Mutational analysis of a minibinder designed against a Shimia cyclic phosphodiesterase-like protein

The target was a cyclic phosphodiesterase-like protein from Shimia.

Target sequence: MNTSADLFSLWLLLPPDVSKRLRQHINRLSELADSPRFEPHITIASDLTWEDCLEIEHKASILNCTQEDTLRFDRIAWGERYFQSIYLPVRLPAPIAALREEAFAKRDVQPDFPPHISVAYGAKKSPELGAPIAEIEDEFSGLQTAIGSFALVASSENRPISQWKILRTTSARIHNPD

Starting binder sequence: MRRYPRSWSLQDLQQEFLKERGLWPNAEGPNATASEREAVRGFRQGKAPKEALDPELYAEFLEFVRRHRR

Modelled complex:
């Protein structure tokens, strides 16, 4: 029997219209920056066992979010790490930020990078990126939007990006005021 | 030599491995071997280290990870 463990992630997705626009920008940058394509997302949990990831997914499904729990995009940023190369920092609503901290605690690590939406990984930086990046900044910087679904994902540090796959999604529950 | 947080991915460590060898971000330096050029190309495209690195480089990468990961 193979004793290698598959690892999984939980993503927060954007609303469909926002995801579509982000995906278009990611695809354009992929061509210009010689970088891979991927589905736009915010990582809530990464590199967890199946059981731990299901626990976090369950907690996500029963969060007490309201219509005022929105995502807020910050200005586009550049980083030196592969998975934080060109990205939009995001302010998460408090219930989701707490869930993210709990997920990192299951790995005995502290988050060392803030929540964000990557638009390129490992980008080969060049002057041609200036105009595309300015367009992303104009479109998304300062945007507030609803939260989307949570996605359980076959995505891990040992899995090539081309093999990342969303296994299922669960809508965030918007709790009616009591 | 530096130790890296456990929150870093294997791709982050692979990036540092390539930087230490003078291969990142300039994949096409005049002294890089074909294997080294392919390693950088595969890394940029998000291939797993075992896919991007030939067996000798992969063994060196695993030793790098062993020495530098917390």
């Amino acid at each position: 029997m193979n004793t290698s463990a598959d690892l999984f992630s939980l993503w927060l997705l954007l609303p469909p219209d926002v995801s579509k626009r982000l995906r278009q920008h990611i695809n354009r940058l992929s061509e210009l920056a010689d970088s891979p394509r991927f589905e736009p997302h915010i990582t809530i949990a990464s590199d967890l066992t199946w059981e731990d990831c299901l626990e976090i997914e369950h907690k996500a499904s029963i969060l007490n979010c309201t219509q005022e729990d929105t995502l807020r995009f910050d200005r586009i940023a550049w980083g030196e790490r592969y998975f934080q190369s060109i990205y939009l920092p995001v302010r998460l609503p408090a219930p989701i930020a707490a869930l993210r901290e709990e997920a990192f605690a299951k790995r005995d690590v502290q988050p060392d990078f803030p929540p964000h939406i990557s638009v390129a990984y490992g980008a080969k930086k060049s002057p041609e990126l200036g105009a595309p990046i300015a367009e992303i900044e104009d479109e998304f910087s300062g945007l507030q939007t609803a939260i989307g679904s949570f996605a359980l994902v076959a995505s891990s540090e040992n899995r090539p990006i081309s093999q990342w796959k969303i296994l299922r999604t669960t809508s965030a529950r918007i709790h009616n005021p009591d | 030599m530096r130790r890296y947080p456990r929150s870093w991915s294997l791709q982050d460590l692979q990036q540092e491995f390539l930087k230490e060898r003078g291969l990142w971000p300039n994949a096409e330096g005049p002294n890089a071997t074909a294997s080294e050029r392919e390693a950088v190309r595969g890394f940029r495209q998000g291939k797993a280290p075992k896919e991007a690195l030939d067996p000798e480089l992969y063994a060196e990468f695993l030793e790098f990870v062993r020495r530098h990961r917390r």

All structures and binding outcomes described here were computed, and none was measured.

In round 1, the binder received the loop mutation W8->Y, and the modelled interface improved greatly. The tryptophan had rested against target R81 and formed a hydrogen bond with target D112. Tyrosine kept the R81 contact but not the hydrogen bond. Either ring can lie along an arginine side chain, and the smaller one may have fitted more easily, although the contacts did not explain so large a gain. Y8 was carried forward.

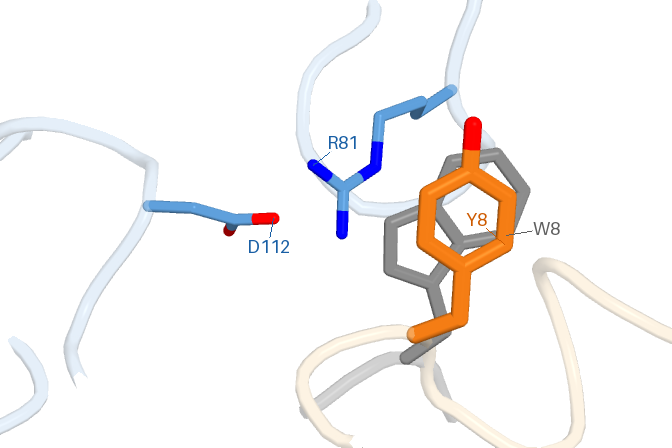
Binder W8->Y beside target R81 and D112, with the old side chain in gray, the new one in orange and target residues in blue. In every panel, a dashed line is a polar contact in that particular model; a bond that most other predictions lack is treated as absent in the text.

Round 2 combined F43->W, in the binder's second helix, with G46->D, in the loop that follows. This variant ranked lower than the best design so far. F43 had lain against target Y82, whereas the larger tryptophan made no consistent contact with the target. The backbone of G46 had been hydrogen-bonded to target Y82 and to the main chain of target I161; aspartate touched I161 but formed neither bond. A new salt bridge from binder R41 to target D34 was apparently not enough to compensate. Either mutation could have been responsible, and neither was kept.

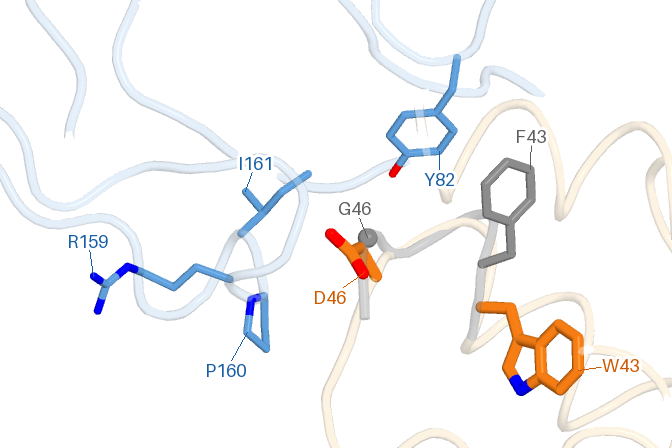
Binder F43->W and G46->D with target Y82, R159, P160 and I161.

Round 3 tested F43->L alone, which was predicted to be advantageous. Leucine preserved the contact with target Y82 and added a hydrogen bond to it from the binder backbone, while the corresponding bond from binder R44 disappeared. Binder S7 gained a hydrogen bond to target R81, and binder D12 lost its salt bridge to R81 but gained a bond to the Y82 backbone. A smaller, more flexible hydrophobic side chain probably let the helix settle better against the tyrosine. L43 joined Y8 in the best design so far.

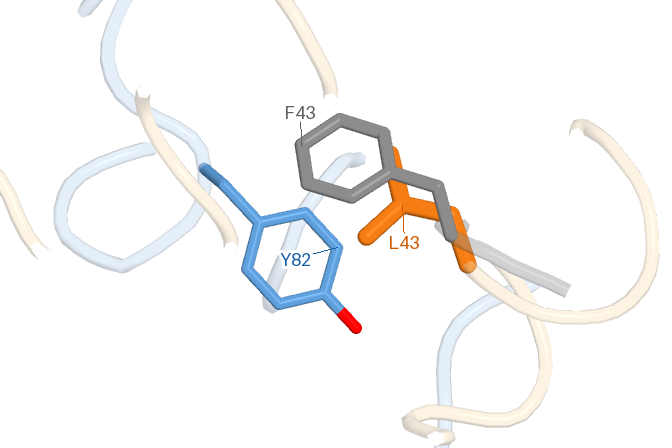
Binder F43->L next to target Y82.

In round 4, D12->H was introduced in the binder's first helix and was strongly disfavored by the calculation. Aspartate had sat against target R81 and formed hydrogen bonds to the backbone of target Y82 and F83. Histidine retained the R81 contact and the Y82 bond but lost the bond to F83, and binder Y8 replaced S7 as a hydrogen-bond partner of R81. A compact carboxylate can accept bonds from consecutive backbone NH groups and complements a nearby arginine, a role that a bulkier, largely neutral ring would probably fill less well. D12 was retained.

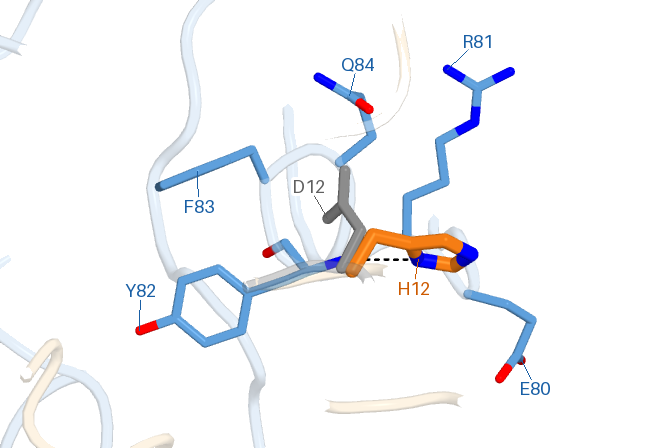
Binder D12->H with target E80, R81, Y82, F83 and Q84.

The mutation in round 5 was Y8->F, and the modelled interface deteriorated. Both rings lay against target R81, and the variant even recovered the salt bridge between binder D12 and R81. The missing hydroxyl had made no identified hydrogen bond to the target in the best design so far, so the contacts left the preference for tyrosine unexplained. Y8 stayed in place.

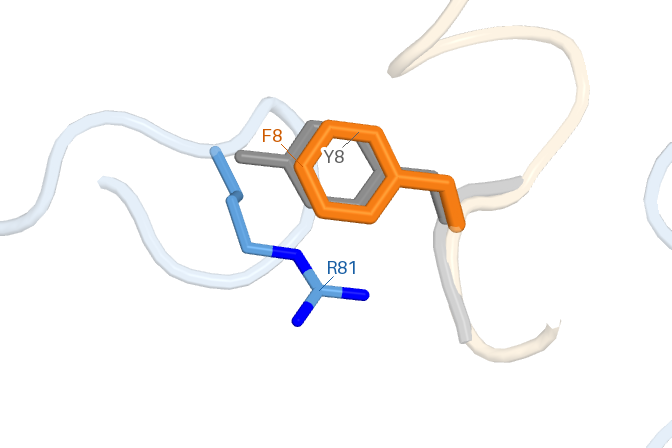
Binder Y8->F beside target R81.

Round 6 paired the loop mutations S7->E and G46->D, which were predicted to be severely damaging. The variant could not be placed reliably on the target, so only the original contacts offered clues. S7 had formed hydrogen bonds to target R81 and D112, and glutamate would bring a longer, negatively charged side chain close to that aspartate. G46 had made a main-chain hydrogen bond with target I161, a close approach that any side chain might hinder. The two effects could not be separated, and both mutations were dropped.

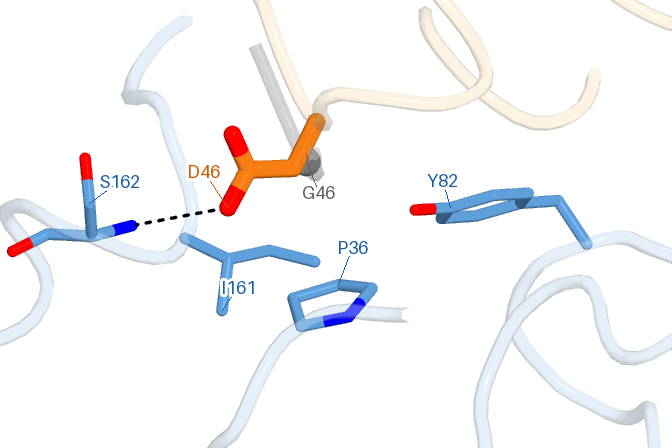
Binder G46->D with target P36, Y82, I161 and S162.

In round 7, the loop mutations W24->Q and G46->L were made together, and the design ranked far lower. Its binding mode was left uncertain. Glutamine removed the broad ring that had covered target G122, while leucine added bulk where the binder backbone met target I161. Like the earlier replacements of G46, this one was consistent with a need for glycine, but the accompanying mutation prevented a firm assignment. W24 and G46 were retained.

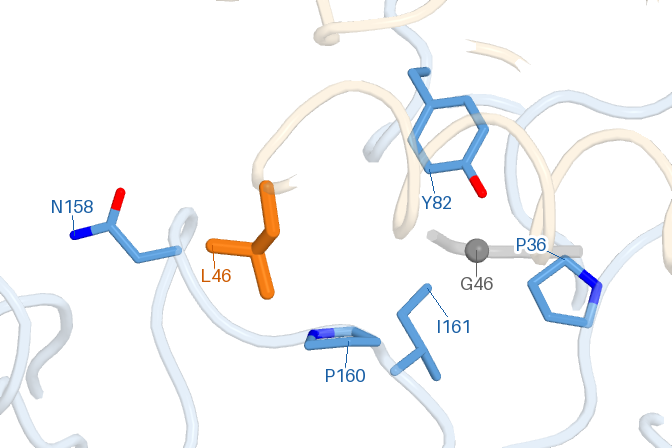
Binder G46->L, superimposed on the earlier design's pose, with target P36, Y82, N158, P160 and I161.

Round 8 introduced D12->K, which was predicted to diminish binding sharply. No dependable arrangement of the complex emerged. Lysine cannot accept the hydrogen bonds that aspartate had made with the backbone of target Y82 and F83, and it would put a positive charge beside target R81. Together with the histidine result, this suggested that the site called for a small, negatively charged acceptor. The mutation was discarded.

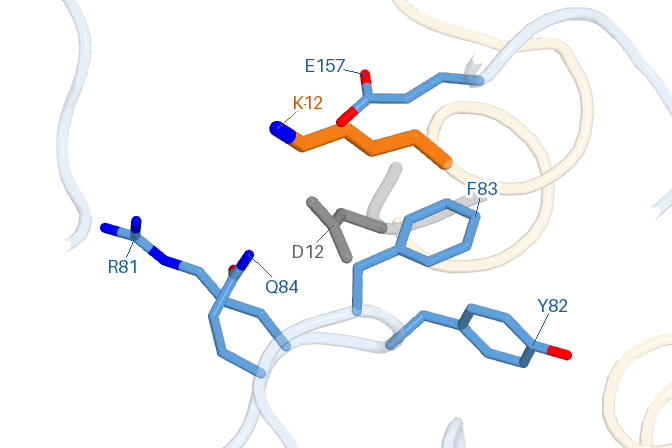
Binder D12->K with target R81, Y82, F83, Q84 and E157.

With L43->E, in round 9, the modelled interface deteriorated severely. The position of the binder on the target was again unresolved. Leucine had offered a nonpolar surface to target Y82, and a carboxylate there would probably have to shed water without gaining a charged partner. L43 was kept.

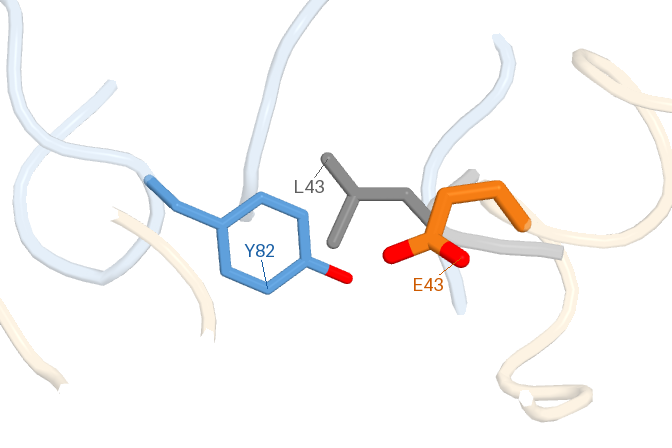
Binder L43->E, overlaid on the earlier design's pose, next to target Y82.

Round 10 examined R44->F in the binder's second helix, and the calculation strongly disfavored it. Arginine had lain against target D34 and K124 and formed a salt bridge with D34. Phenylalanine left D34 and instead contacted target G122 and K124. At the same time, binder W24 lost its contact with G122, binder Q15 its contact with target Y82, and binder D12 its bond to target F83. These wider losses suggested that the rigid ring had disturbed neighboring parts of the interface. R44 was retained.

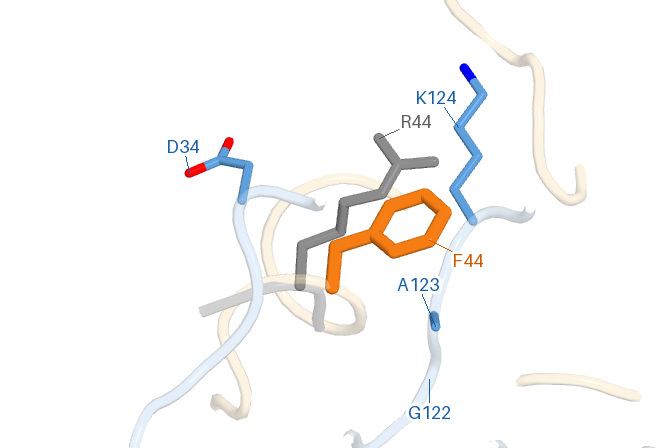
Binder R44->F with target D34, G122, A123 and K124.

In round 11, A48->T and E51->Q were combined in the stretch after the binder's second helix, and the pair was predicted to boost binding. Alanine had only grazed the target loop from E157 to P160, whereas threonine rested against N158, R159 and P160. Glutamine kept the contact that glutamate had made with target P160 while removing a negative charge. The salt bridge between binder R69 and target E157 was lost. Fuller coverage of the loop by threonine was a plausible cause, but neither mutation was tested alone. Both were carried forward with Y8 and L43.

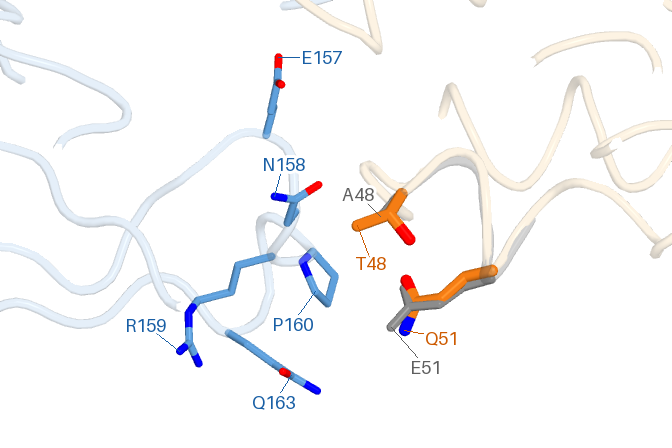
Binder A48->T and E51->Q with target E157, N158, R159, P160 and Q163.

Round 12 combined Q15->W, in the binder's first helix, with T48->R. The resulting design ranked much lower than the best design so far. Q15 had touched target Y82 and formed a hydrogen bond to the backbone of target E80. Tryptophan lost that bond but spread across target R81, Y82, G122, A123 and K124. Arginine preserved the contacts of T48 and added a bond to the backbone of target N158, while binder Q11 lost its hold on target E157. Broader contact was therefore no guarantee of a better predicted interface. The large side chains may have shifted the binder, or R48 may have been repelled by target R159. Neither mutation was adopted.

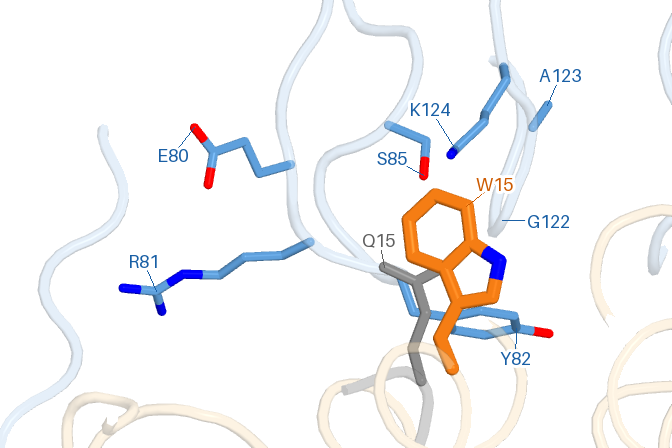
Binder Q15->W with target E80, R81, Y82, S85, G122, A123 and K124.

For round 13, E16->R in the binder's first helix was paired with R44->Y, and the combination was predicted to be highly damaging. The calculation gave no trustworthy placement for this variant. E16 had made only marginal contact with target E80, whereas R44 had engaged target D34, K124 and the backbone of G122. Given the earlier phenylalanine result, the aromatic ring at position 44 was the likelier cause, although a contribution from R16 could not be excluded. Both mutations were dropped.

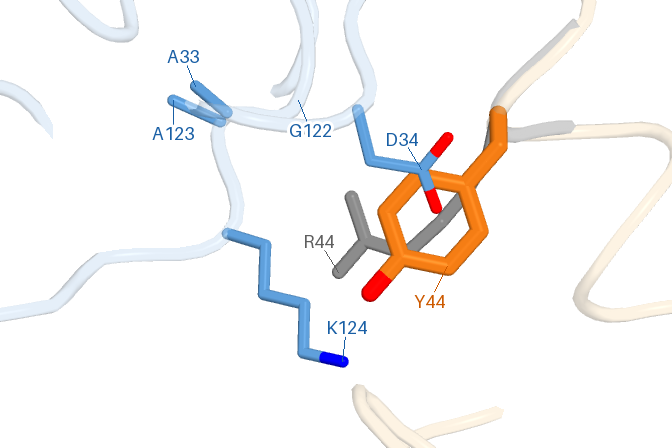
Binder R44->Y, superimposed on the earlier design's pose, with target A33, D34, G122, A123 and K124.

Round 14 tested L43->V, which was predicted to diminish binding. Valine only brushed target Y82, and the backbone hydrogen bond to that residue passed from binder position 43 to R44. Binder D12 also lost its bond to target F83, and binder K19 its salt bridge to target E80. Valine is shorter than leucine and less suited to a helix, so hydrophobic character alone was apparently insufficient without the right reach and shape. L43 remained.

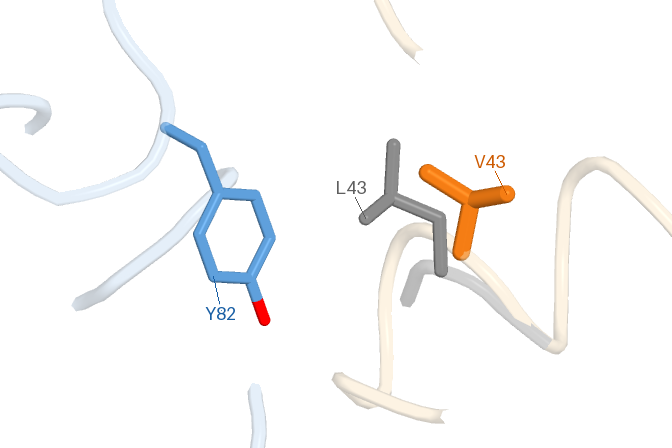
Binder L43->V next to target Y82.

In round 15, R44->M was predicted to be tolerated, with an essentially unchanged ranking. Methionine gave up the salt bridge to target D34 and the hydrogen bond to the backbone of target G122, making only light contact with target D34, S35, P36, Y82 and K124. Those polar bonds thus appeared dispensable. Methionine shares the flexible, elongated shape of arginine, which suggested that the aromatic variants had suffered from their shape more than from the loss of charge. The best design so far kept R44.

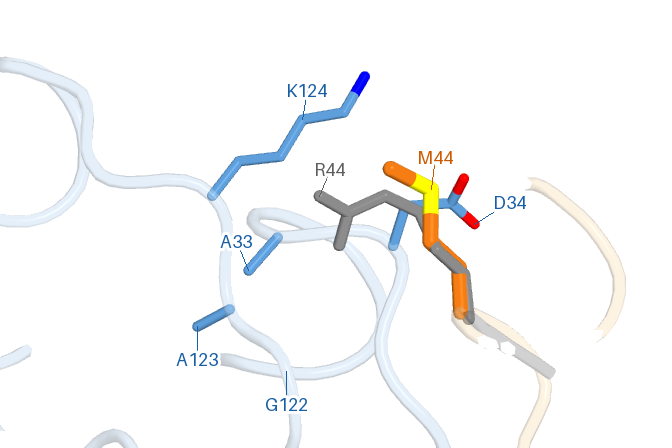
Binder R44->M with target A33, D34, G122, A123 and K124.

Round 16 introduced the loop mutation P49->F, and the variant ranked far lower. It could not be positioned on the target with any certainty. P49 had made no persistent contact with the target, so lost contacts did not account for the result. Proline restricts the backbone and may have shaped the loop that presents binder G46, T48 and Q51; alternatively, the larger ring may not have fitted. P49 was retained.

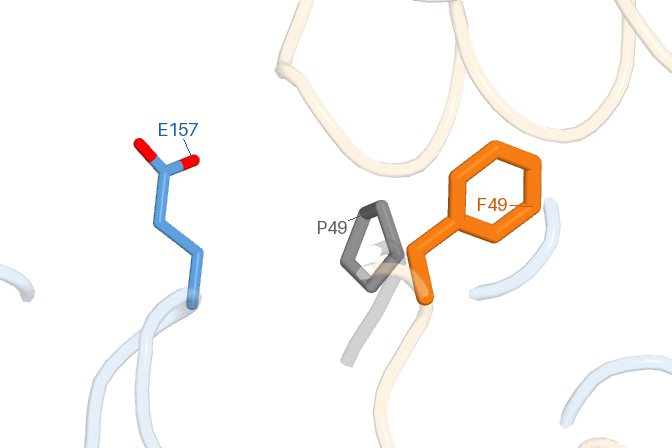
Binder P49->F, overlaid on the earlier design's pose, near target E157.

The best design overall was that of round 11, which carried W8->Y, F43->L, A48->T and E51->Q. It ranked far higher than the starting design, and its interface was predicted with confidence.

Final binder sequence: MRRYPRSYSLQDLQQEFLKERGLWPNAEGPNATASEREAVRGLRQGKTPKQALDPELYAEFLEFVRRHRR

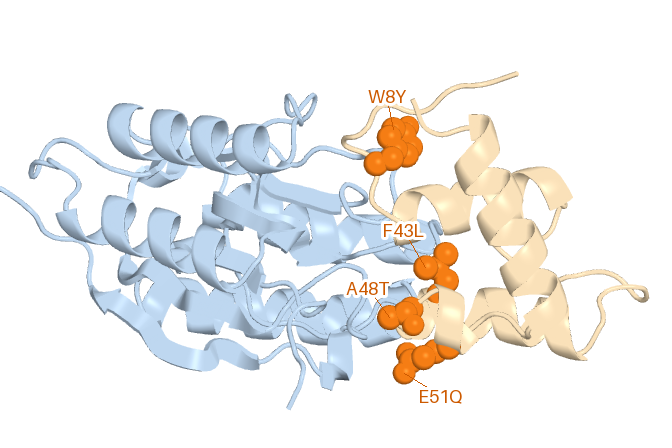
The whole final complex, with the target in pale blue, the binder in pale orange and the side chains that differ from the start as orange spheres.

Taken together, the predictions favored a binder that closely fitted the target loop from E80 to F83. At binder position 12, they favored aspartate, which met the backbone of Y82 and F83, over histidine or lysine. At position 8, tyrosine against R81 was preferred to tryptophan or phenylalanine. At position 43, leucine against Y82 was preferred to phenylalanine, the shorter valine and especially the charged glutamate. Near target D34 and K124, position 44 accepted a long, flexible side chain, either arginine or methionine, whereas variants with an aromatic ring there ranked far lower.

Along the target loop from E157 to I161, the predictions favored binder T48 and Q51 as a pair, with proline kept at position 49. They also supported keeping binder G46 against target I161, S7 between target R81 and D112, Q15 at target E80 and Y82, and W24 over target G122, although these residues were changed only in combination. Overall, the calculations favored modest adjustments of size and polarity, and disfavored bulky additions, positive charge at position 12 and negative charge against the ring of target Y82.